The target was the HTH LytTR-type domain of the transcriptional regulatory protein BtsR from Salmonella typhi.

Target sequence: IPCTGHSRIYLLQMDDVAFVSSRMSGVYVTSSEGKEGFTELTLRTLESRTPLLRCHRQFLVNMAHLQEIRLEDNGQAELILRNGLTVPVSRRYLKSLKEAIGL

Starting nanobody, numbered sequentially along the chain: EVQLVESGGGVVQPGGSLRLSCAASGFTIRNRIMYWYRQAAGIERELIAYITKGDIAYYVDSVKGRFTISRDNSENTMYLQMNSLRAEDTGLYYCARIAFKPTSQPGRLRLSFHWGQGTLVTVSS

Backbone model:
Amino acid sequence: IPCTGHSRIYLLQMDDVAFVSSRMSGVYVTSSEGKEGFTELTLRTLESRTPLLRCHRQFLVNMAHLQEIRLEDNGQAELILRNGLTVPVSRRYLKSLKEAIGL
Amino acid sequence: EVQLVESGGGVVQPGGSLRLSCAASGFTIRNRIMYWYRQAAGIERELIAYITKGDIAYYVDSVKGRFTISRDNSENTMYLQMNSLRAEDTGLYYCARIAFKPTSQPGRLRLSFHWGQGTLVTVSS
């Protein structure tokens, strides 16, 4: 994934990607080490071209880093990654995610 | 009950090819995340590839360009095509799917796996 940081353009390998988030300022790739890099790619493009899964309108997650899932009473959930970071799962995407992981 | 049965392993020379199969029963592989792992003697199982919804695949660097994961939903079977095999590819190959174990906290589940029995691949000169 092409990223920008420290006045450089660089490629993150997929196994180094923990999750991708969309913010008002753009789309950011968070590494397994917690570093962020800006990307010009959209969540839709990344979802269609990479094995990242959509779990929230603003998030894609790398399931290779998943450690735990916390199911909430309101039909939402959180994904707890191996590095301790968490990624939200909104109600809209929870059914599809459960299907993909067998819940 | 969930069962995963690997087949297609064997003895092959370096540079050779093999195609592994993972037949699933007790669940449908369609739209599921499915995995291939391998285990060399004396070390832990290591992830080598997985396939996600929409048949998008991930490969670890050591097998990229040589291995191809796929699935046939009508046969409920996943495949691993292995080309340009090397001695370091020798090991027991497992397919797997995600499972979950309860934790001490309600609603919090820890990721685990259901495993097949494995199929042996030996690459020797």
């Amino acid at each position: 994934i092409p990223c920008t940081g420290h006045s450089r353009i660089y490629l993150l390998q997929m196994d180094d990607v923990a999750f991708v988030s969309s913010r008002m300022s753009g789309v950011y790739v968070t590494s397994s080490e917690g570093k962020e890099g800006f990307t010009e790619l959209t969540l839709r493009t990344l979802e269609s071209r990479t094995p990242l899964l959509r779990c929230h309108r603003q998030f894609l997650v790398n399931m290779a880093h998943l450690q735990e899932i916390r199911l909430e009473d309101n039909g939402q959930a959180e994904l707890i990654l191996r590095n301790g970071l968490t990624v939200p799962v909104s109600r809209r995407y929870l059914k599809s995610l459960k299907e993909a992981i067998g819940l | 009950e969930v069962q995963l049965v690997e087949s297609g392993g064997g003895v092959v020379q370096p540079g050779g090819s093999l195609r592994l199969s993972c037949a699933a029963s007790g669940f449908t592989i369609r739209n599921r995340i499915m995995y291939w792992y391998r285990q060399a003697a004396g070390i832990e199982r290591e992830l080598i590839a997985y396939i996600t919804k929409g048949d998008i695949a991930y490969y670890v660097d050591s097998v990229k360009g040589r291995f191809t994961i796929s699935r046939d939903n009508s046969e409920n079977t996943m495949y691993l095509q292995m080309n340009s095999l090397r001695a370091e590819d020798t090991g027991l190959y497992y397919c797997a799917r995600i499972a979950f174990k309860p934790t001490s906290q309600p609603g919090r589940l820890r990721l685990s796996f259901h495993w097949g029995q494995g199929t042996l691949v030996t690459v020797s000169s």

All structures and binding effects described here were predicted by computation rather than measured at the bench.

## Trial 1: T52F

Compared with the starting design, the first parent, the binder carrying T52F showed essentially no change in predicted affinity. Thr52, in CDR2, rested against target Pro51. Phenylalanine also reached target Leu53, but binder Ile33 lost its contact with that same residue, so gains and losses may have cancelled. The edit was not kept.

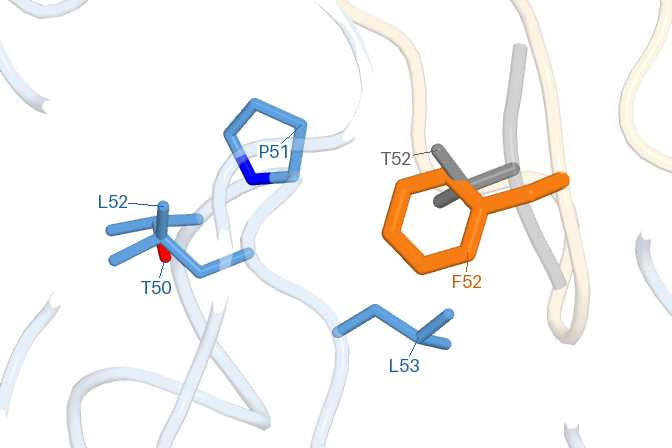
T52F is shown with the old side chain in gray, the new one in orange and target residues, including Pro51 and Leu53, in blue. Only one of the repeated predictions is pictured each time, with dashes for its possible hydrogen bonds; the text follows the consensus of the predictions, so the two can differ.

## Trial 2: K53N

With K53N, predicted affinity increased relative to the parent. This CDR2 lysine had formed a hydrogen bond with target Ser96, whereas asparagine settled against Ala100 in a target helix. An uncharged side chain may have suited this spot well enough to outweigh the lost bond. The variant became the parent.

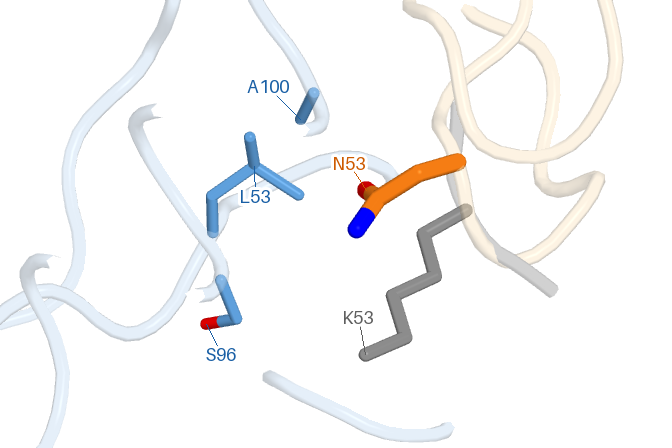
K53N is shown beside target Leu53, Ser96 and Ala100.

## Trial 3: R32M

Judged against the parent, R32M conferred no clear change in modelled binding. Arg32, in CDR1, had lain against target Gly102. Methionine only grazed target Glu99 through Gly102, and binder Asn31 lost a hydrogen bond to Glu99. A positive charge therefore seemed dispensable here, although the parent kept arginine.

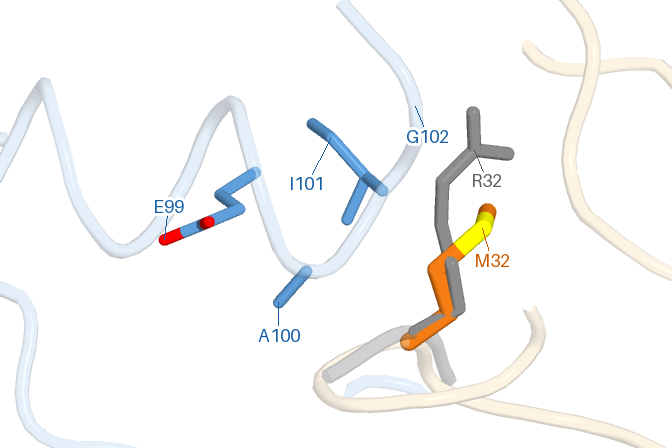
R32M is shown with target Glu99 through Gly102.

## Trial 4: R32A

Predicted binding was reduced after R32A, which was discarded. Alanine gave up the contact with target Gly102 and scarcely reached Ala100. New hydrogen bonds from binder Arg97 to the target backbone at Glu99 and Ala100 evidently did not compensate. Since methionine had been tolerated, length appeared to matter more than charge.

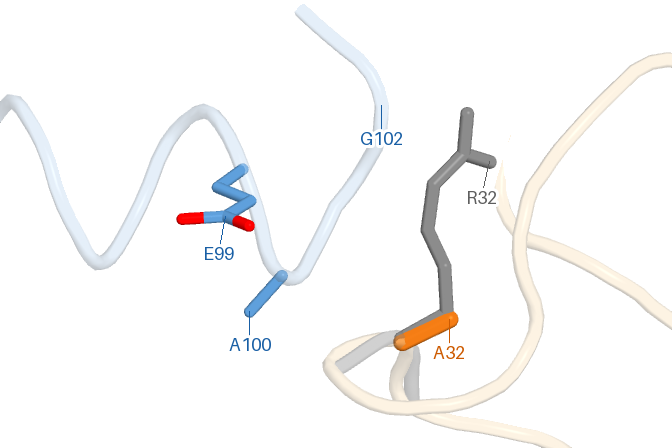
R32A appears alongside target Glu99, Ala100 and Gly102.

## Trial 5: R32W

The effect of R32W was to reduce predicted binding sharply, and it was rejected. Tryptophan kept the contact with target Gly102 and added Ile101, but binder Asn31 lost both its hydrogen bond and its packing with target Glu99. The rigid double ring may have fitted poorly where a flexible chain could adapt.

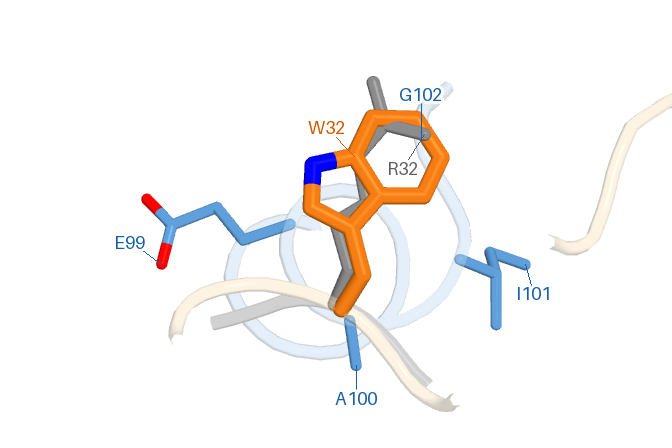
R32W is drawn with target Glu99 through Gly102.

## Trial 6: F100I

Next to the parent, the F100I variant was predicted to bind worse. Phe100, in CDR3, had spanned a hydrophobic cluster of target Ile69, Ile101 and Leu103, while isoleucine reached only Ile101. Hydrophobicity alone was apparently insufficient without the reach of the ring, and phenylalanine stayed.

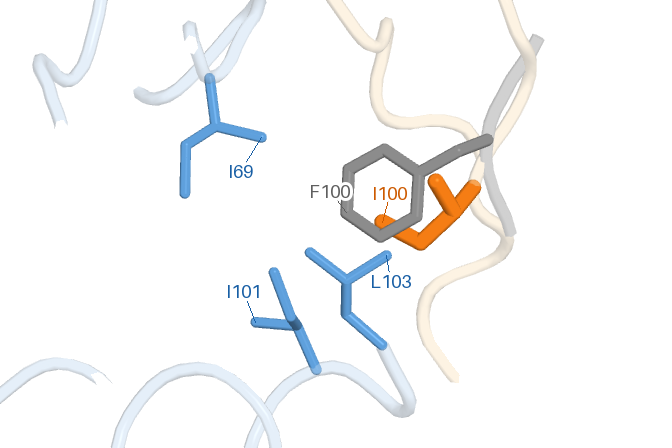
F100I is shown among target Ile69, Ile101 and Leu103.

## Trial 7: A57W

In comparison with the parent, the binder carrying A57W showed a loss of predicted affinity and was set aside. Ala57, in CDR2, had only brushed target Pro51, and tryptophan found no stable partner on the target. Binder Asn31 and Ile33 lost contacts with target Glu99 and Met63, respectively, suggesting an indirect cost of the added bulk.

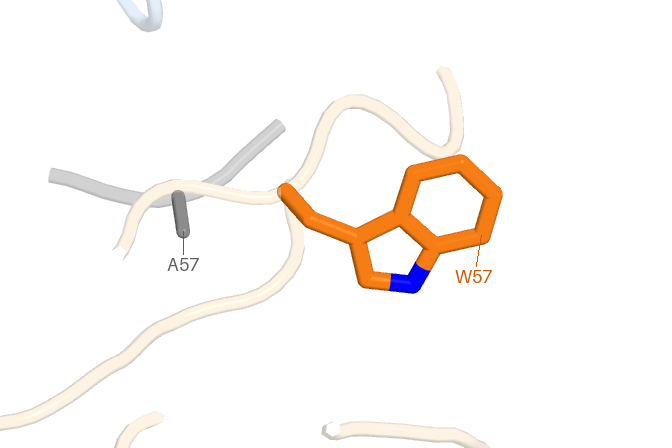
A57W is shown with no target residue near enough to draw.

## Trial 8: N53M

With N53M, computed affinity roughly matched that of the parent. Methionine preserved asparagine's contact with target Ala100 and extended to target Leu53, a suitable nonpolar partner. Binder Asn31 and Arg32, however, parted from target Glu99 and Gly102, perhaps offsetting the gain. Asparagine was retained.

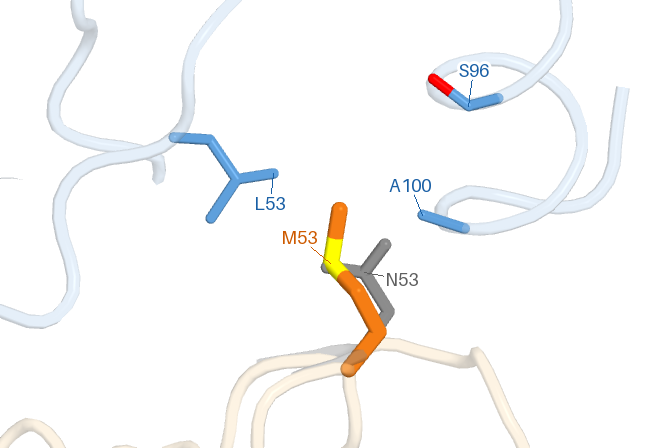
N53M is drawn beside target Leu53, Ser96 and Ala100.

## Trial 9: N31Y

Judged against the parent, N31Y made no appreciable difference to predicted binding and was not adopted. Asn31, in CDR1, had both touched target Glu99 and formed a hydrogen bond with it. Tyrosine kept only the packing. The bond may have been worth little, as is common where water competes for polar groups.

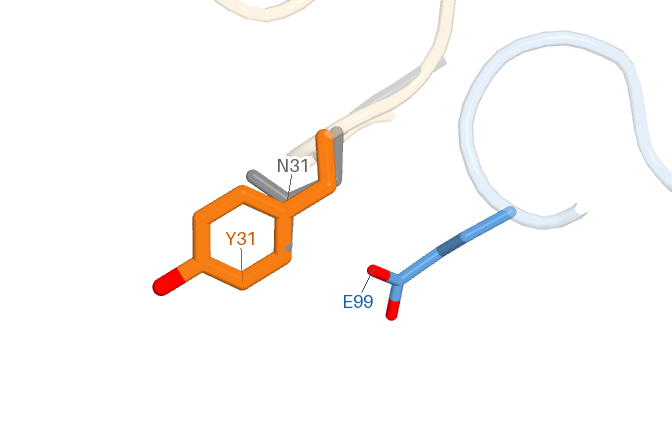
N31Y is shown next to target Glu99.

## Trial 10: N31H

Modelled binding was essentially unchanged after N31H. Like tyrosine, histidine lay against target Glu99 without reproducing asparagine's hydrogen bond. A smaller polar ring thus offered no evident advantage, and the parent stood.

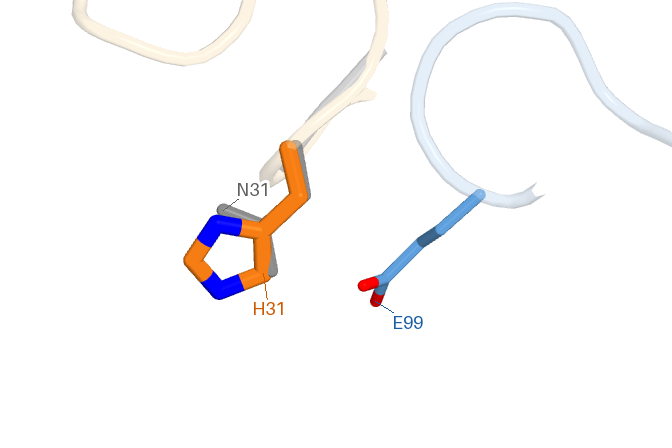
N31H appears beside target Glu99.

## Trial 11: R32Y

What R32Y did was weaken predicted binding, so arginine remained. Tyrosine added target Ile101 to the existing Gly102 contact, while binder Asn31 came away from target Glu99, just as with tryptophan. Taken together, the edits at binder position 32 suggested a preference for a long, flexible chain over either a methyl group or an aromatic ring.

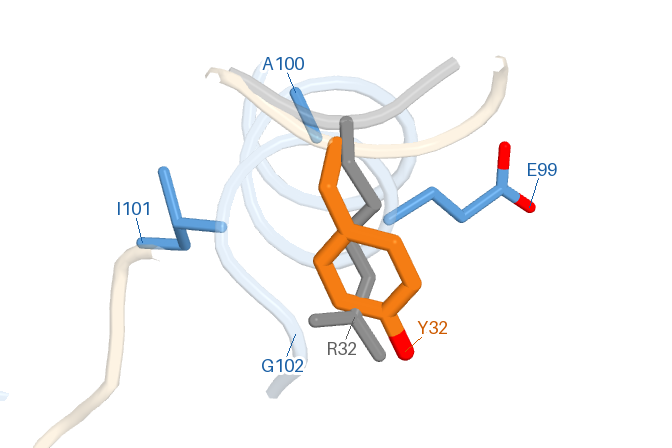
R32Y is shown with target Glu99 through Gly102.

## Trial 12: N31W

Next to the parent, the N31W variant was predicted to bind about equally well, and it was not carried forward. Tryptophan leaned on target Glu99 without the original hydrogen bond. Three different rings had now been tolerated, implying ample room at this position, in contrast to its immediate neighbor Arg32.

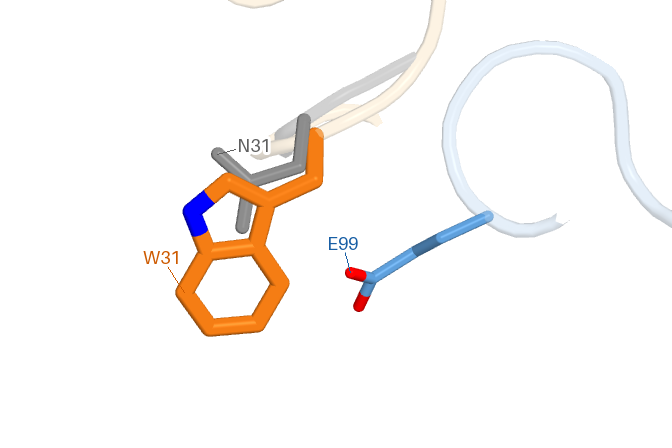
N31W is drawn with target Glu99.

## Trial 13: L111A

Compared with the parent, the binder carrying L111A lost predicted affinity and was dropped. At this CDR3 position, alanine retained leucine's contacts with target Leu66 and Gln67, including the main-chain hydrogen bond to Gln67. The shorter side chain probably buried less surface. Binder Arg110 also lost its salt bridge to target Glu68, but that had happened without penalty in N31W.

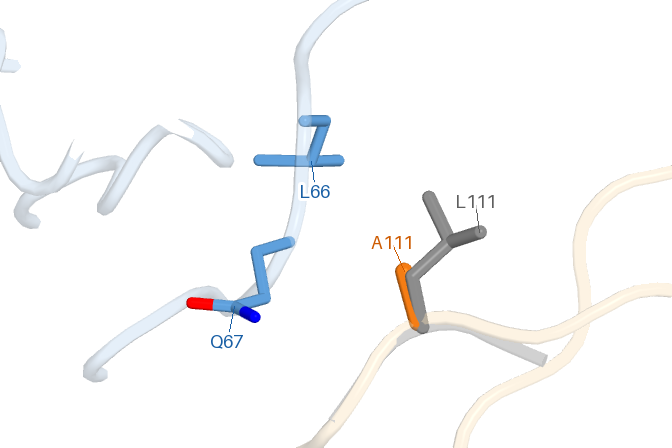
L111A is shown against target Leu66 and Gln67.

## Trial 14: Y58W

With Y58W, predicted affinity stayed about level with the parent. Tyr58, in CDR2, had touched target Met14, Asp15, Pro51 and Ala64 and formed a hydrogen bond with Asp15. Tryptophan kept only the packing against Asp15 and Pro51. The contacts did not explain why these losses cost so little. Tyrosine was kept.

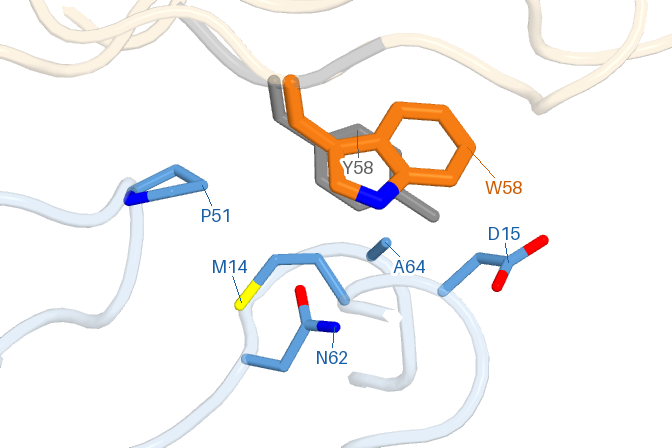
Y58W appears with target Met14, Asp15, Pro51, Asn62 and Ala64.

## Trial 15: I56S

Judged against the parent, I56S conferred no real change in computed binding and was not retained. Ile56, in CDR2, had covered target loop residues Thr50 and Pro51, which serine merely skimmed. Either that packing contributed little, or new contacts, such as a hydrogen bond from binder framework Asp61 to target Gln13, made up for it.

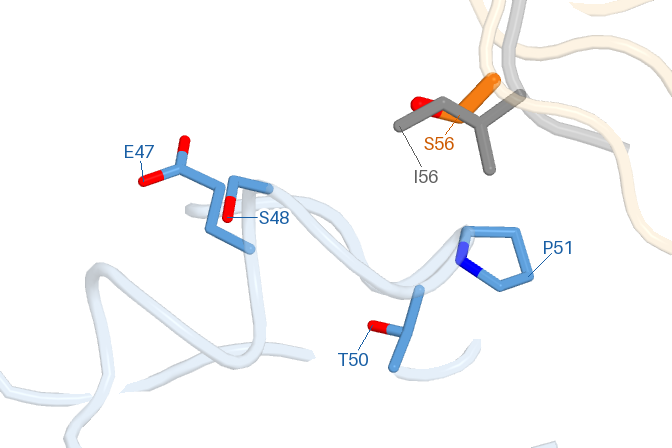
I56S is drawn near target Glu47, Ser48, Thr50 and Pro51.

## Trial 16: L111K

Predicted binding improved slightly after L111K. Lysine preserved leucine's contacts with target Leu66 and Gln67 and added a hydrogen bond to the Leu66 backbone; binder Phe100 also reached Leu66. Unlike alanine, lysine plausibly supplied enough hydrocarbon to replace leucine while offering a polar tip. The edit joined K53N in the parent.

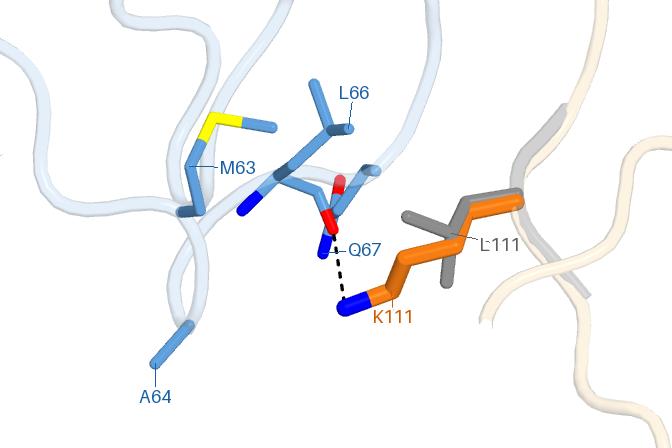
L111K is shown with target Met63, Ala64, Leu66 and Gln67.

## Trial 17: N53L

The effect of N53L was to lower predicted binding, and it was rejected. Leucine kept the contact with target Ala100 and gained target Leu53, which binder Thr52 ceased to touch. Binder Asn31 also lost its hold on target Glu99. Methionine had reached the same two partners without penalty, so leucine's branched shape may have been harder to accommodate.

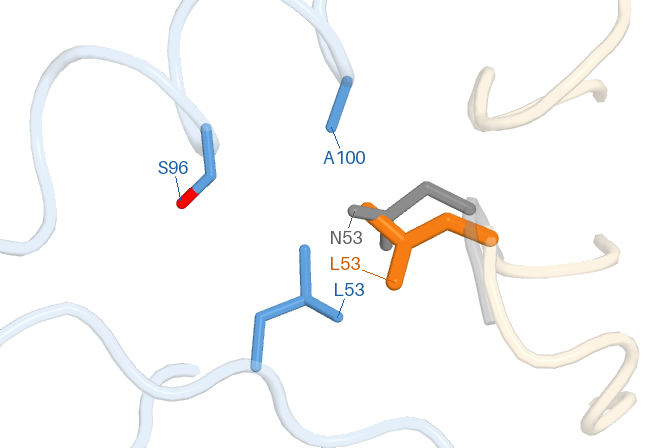
N53L appears beside target Leu53, Ser96 and Ala100.

## Trial 18: Y35W

Next to the parent, the Y35W variant was predicted to bind better. Tyr35, in CDR1, had made only glancing contact with target Met63, whereas tryptophan pressed against Ala64 in the same helix. The larger ring probably filled unused space, with no contacts lost elsewhere. This variant became the parent.

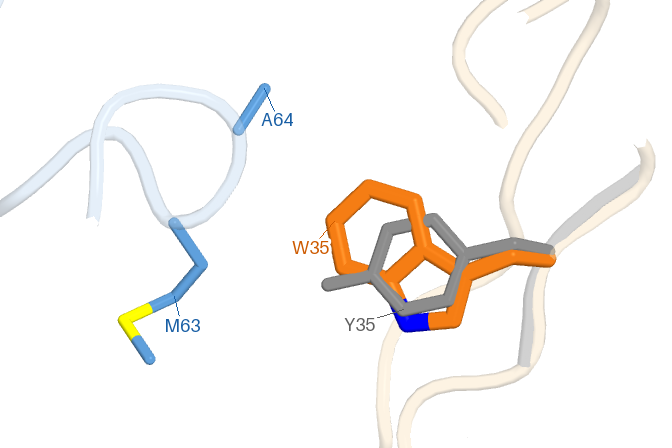
Y35W is drawn with target Met63 and Ala64.

## Trial 19: I33W

In comparison with the parent, the binder carrying I33W showed about the same predicted affinity. At this CDR1 position, tryptophan retained the packing with target Met63 and Ala100 and the main-chain hydrogen bond to Ala100, but lost target Leu53. Other hydrogen bonds were both made and broken, and the extra bulk brought no apparent benefit. Isoleucine stayed.

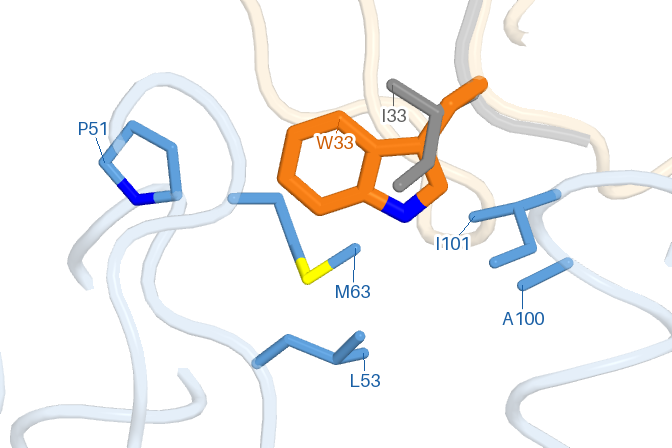
I33W is shown among target Pro51, Leu53, Met63, Ala100 and Ile101.

## The final design and the target's preferences

The best design was Y35W+K53N+L111K. It was predicted to bind far better than the starting nanobody, and its interface was modelled with confidence.

Final sequence: EVQLVESGGGVVQPGGSLRLSCAASGFTIRNRIMWWYRQAAGIERELIAYITNGDIAYYVDSVKGRFTISRDNSENTMYLQMNSLRAEDTGLYYCARIAFKPTSQPGRLRKSFHWGQGTLVTVSS

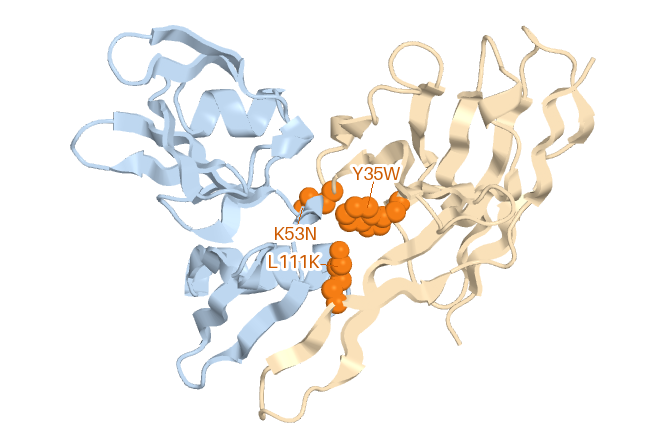
The final complex is shown with the target in pale blue, the binder in pale orange and side chains that differ from the start as orange spheres.

In the model, CDR3 paired with a target strand through main-chain hydrogen bonds from binder Gly107, Leu109 and Lys111 to target Leu71, Ile69 and Gln67. Binder Arg108 and Arg110, neither of which was varied, formed salt bridges with target Glu68. Within this loop, the predictions favored phenylalanine over isoleucine at position 100, facing the target's hydrophobic cluster, and a long side chain at 111, with a slight preference for lysine.

CDR1 and CDR2 covered the target around Pro51, Leu53, Asn62 to Ala64, Glu99 and Ala100. Here the predictions favored tryptophan at binder position 35, a long flexible chain at 32, and asparagine or methionine at 53. Binder positions 31, 33, 52, 56 and 58 tolerated the replacements tried without benefiting from them.

The predictions disfavored aromatic rings at binder position 32, alanine at 32 or 111, lysine or leucine at 53, and tryptophan at 57. Added bulk was favored where it reached new target surface while leaving the surrounding contacts intact.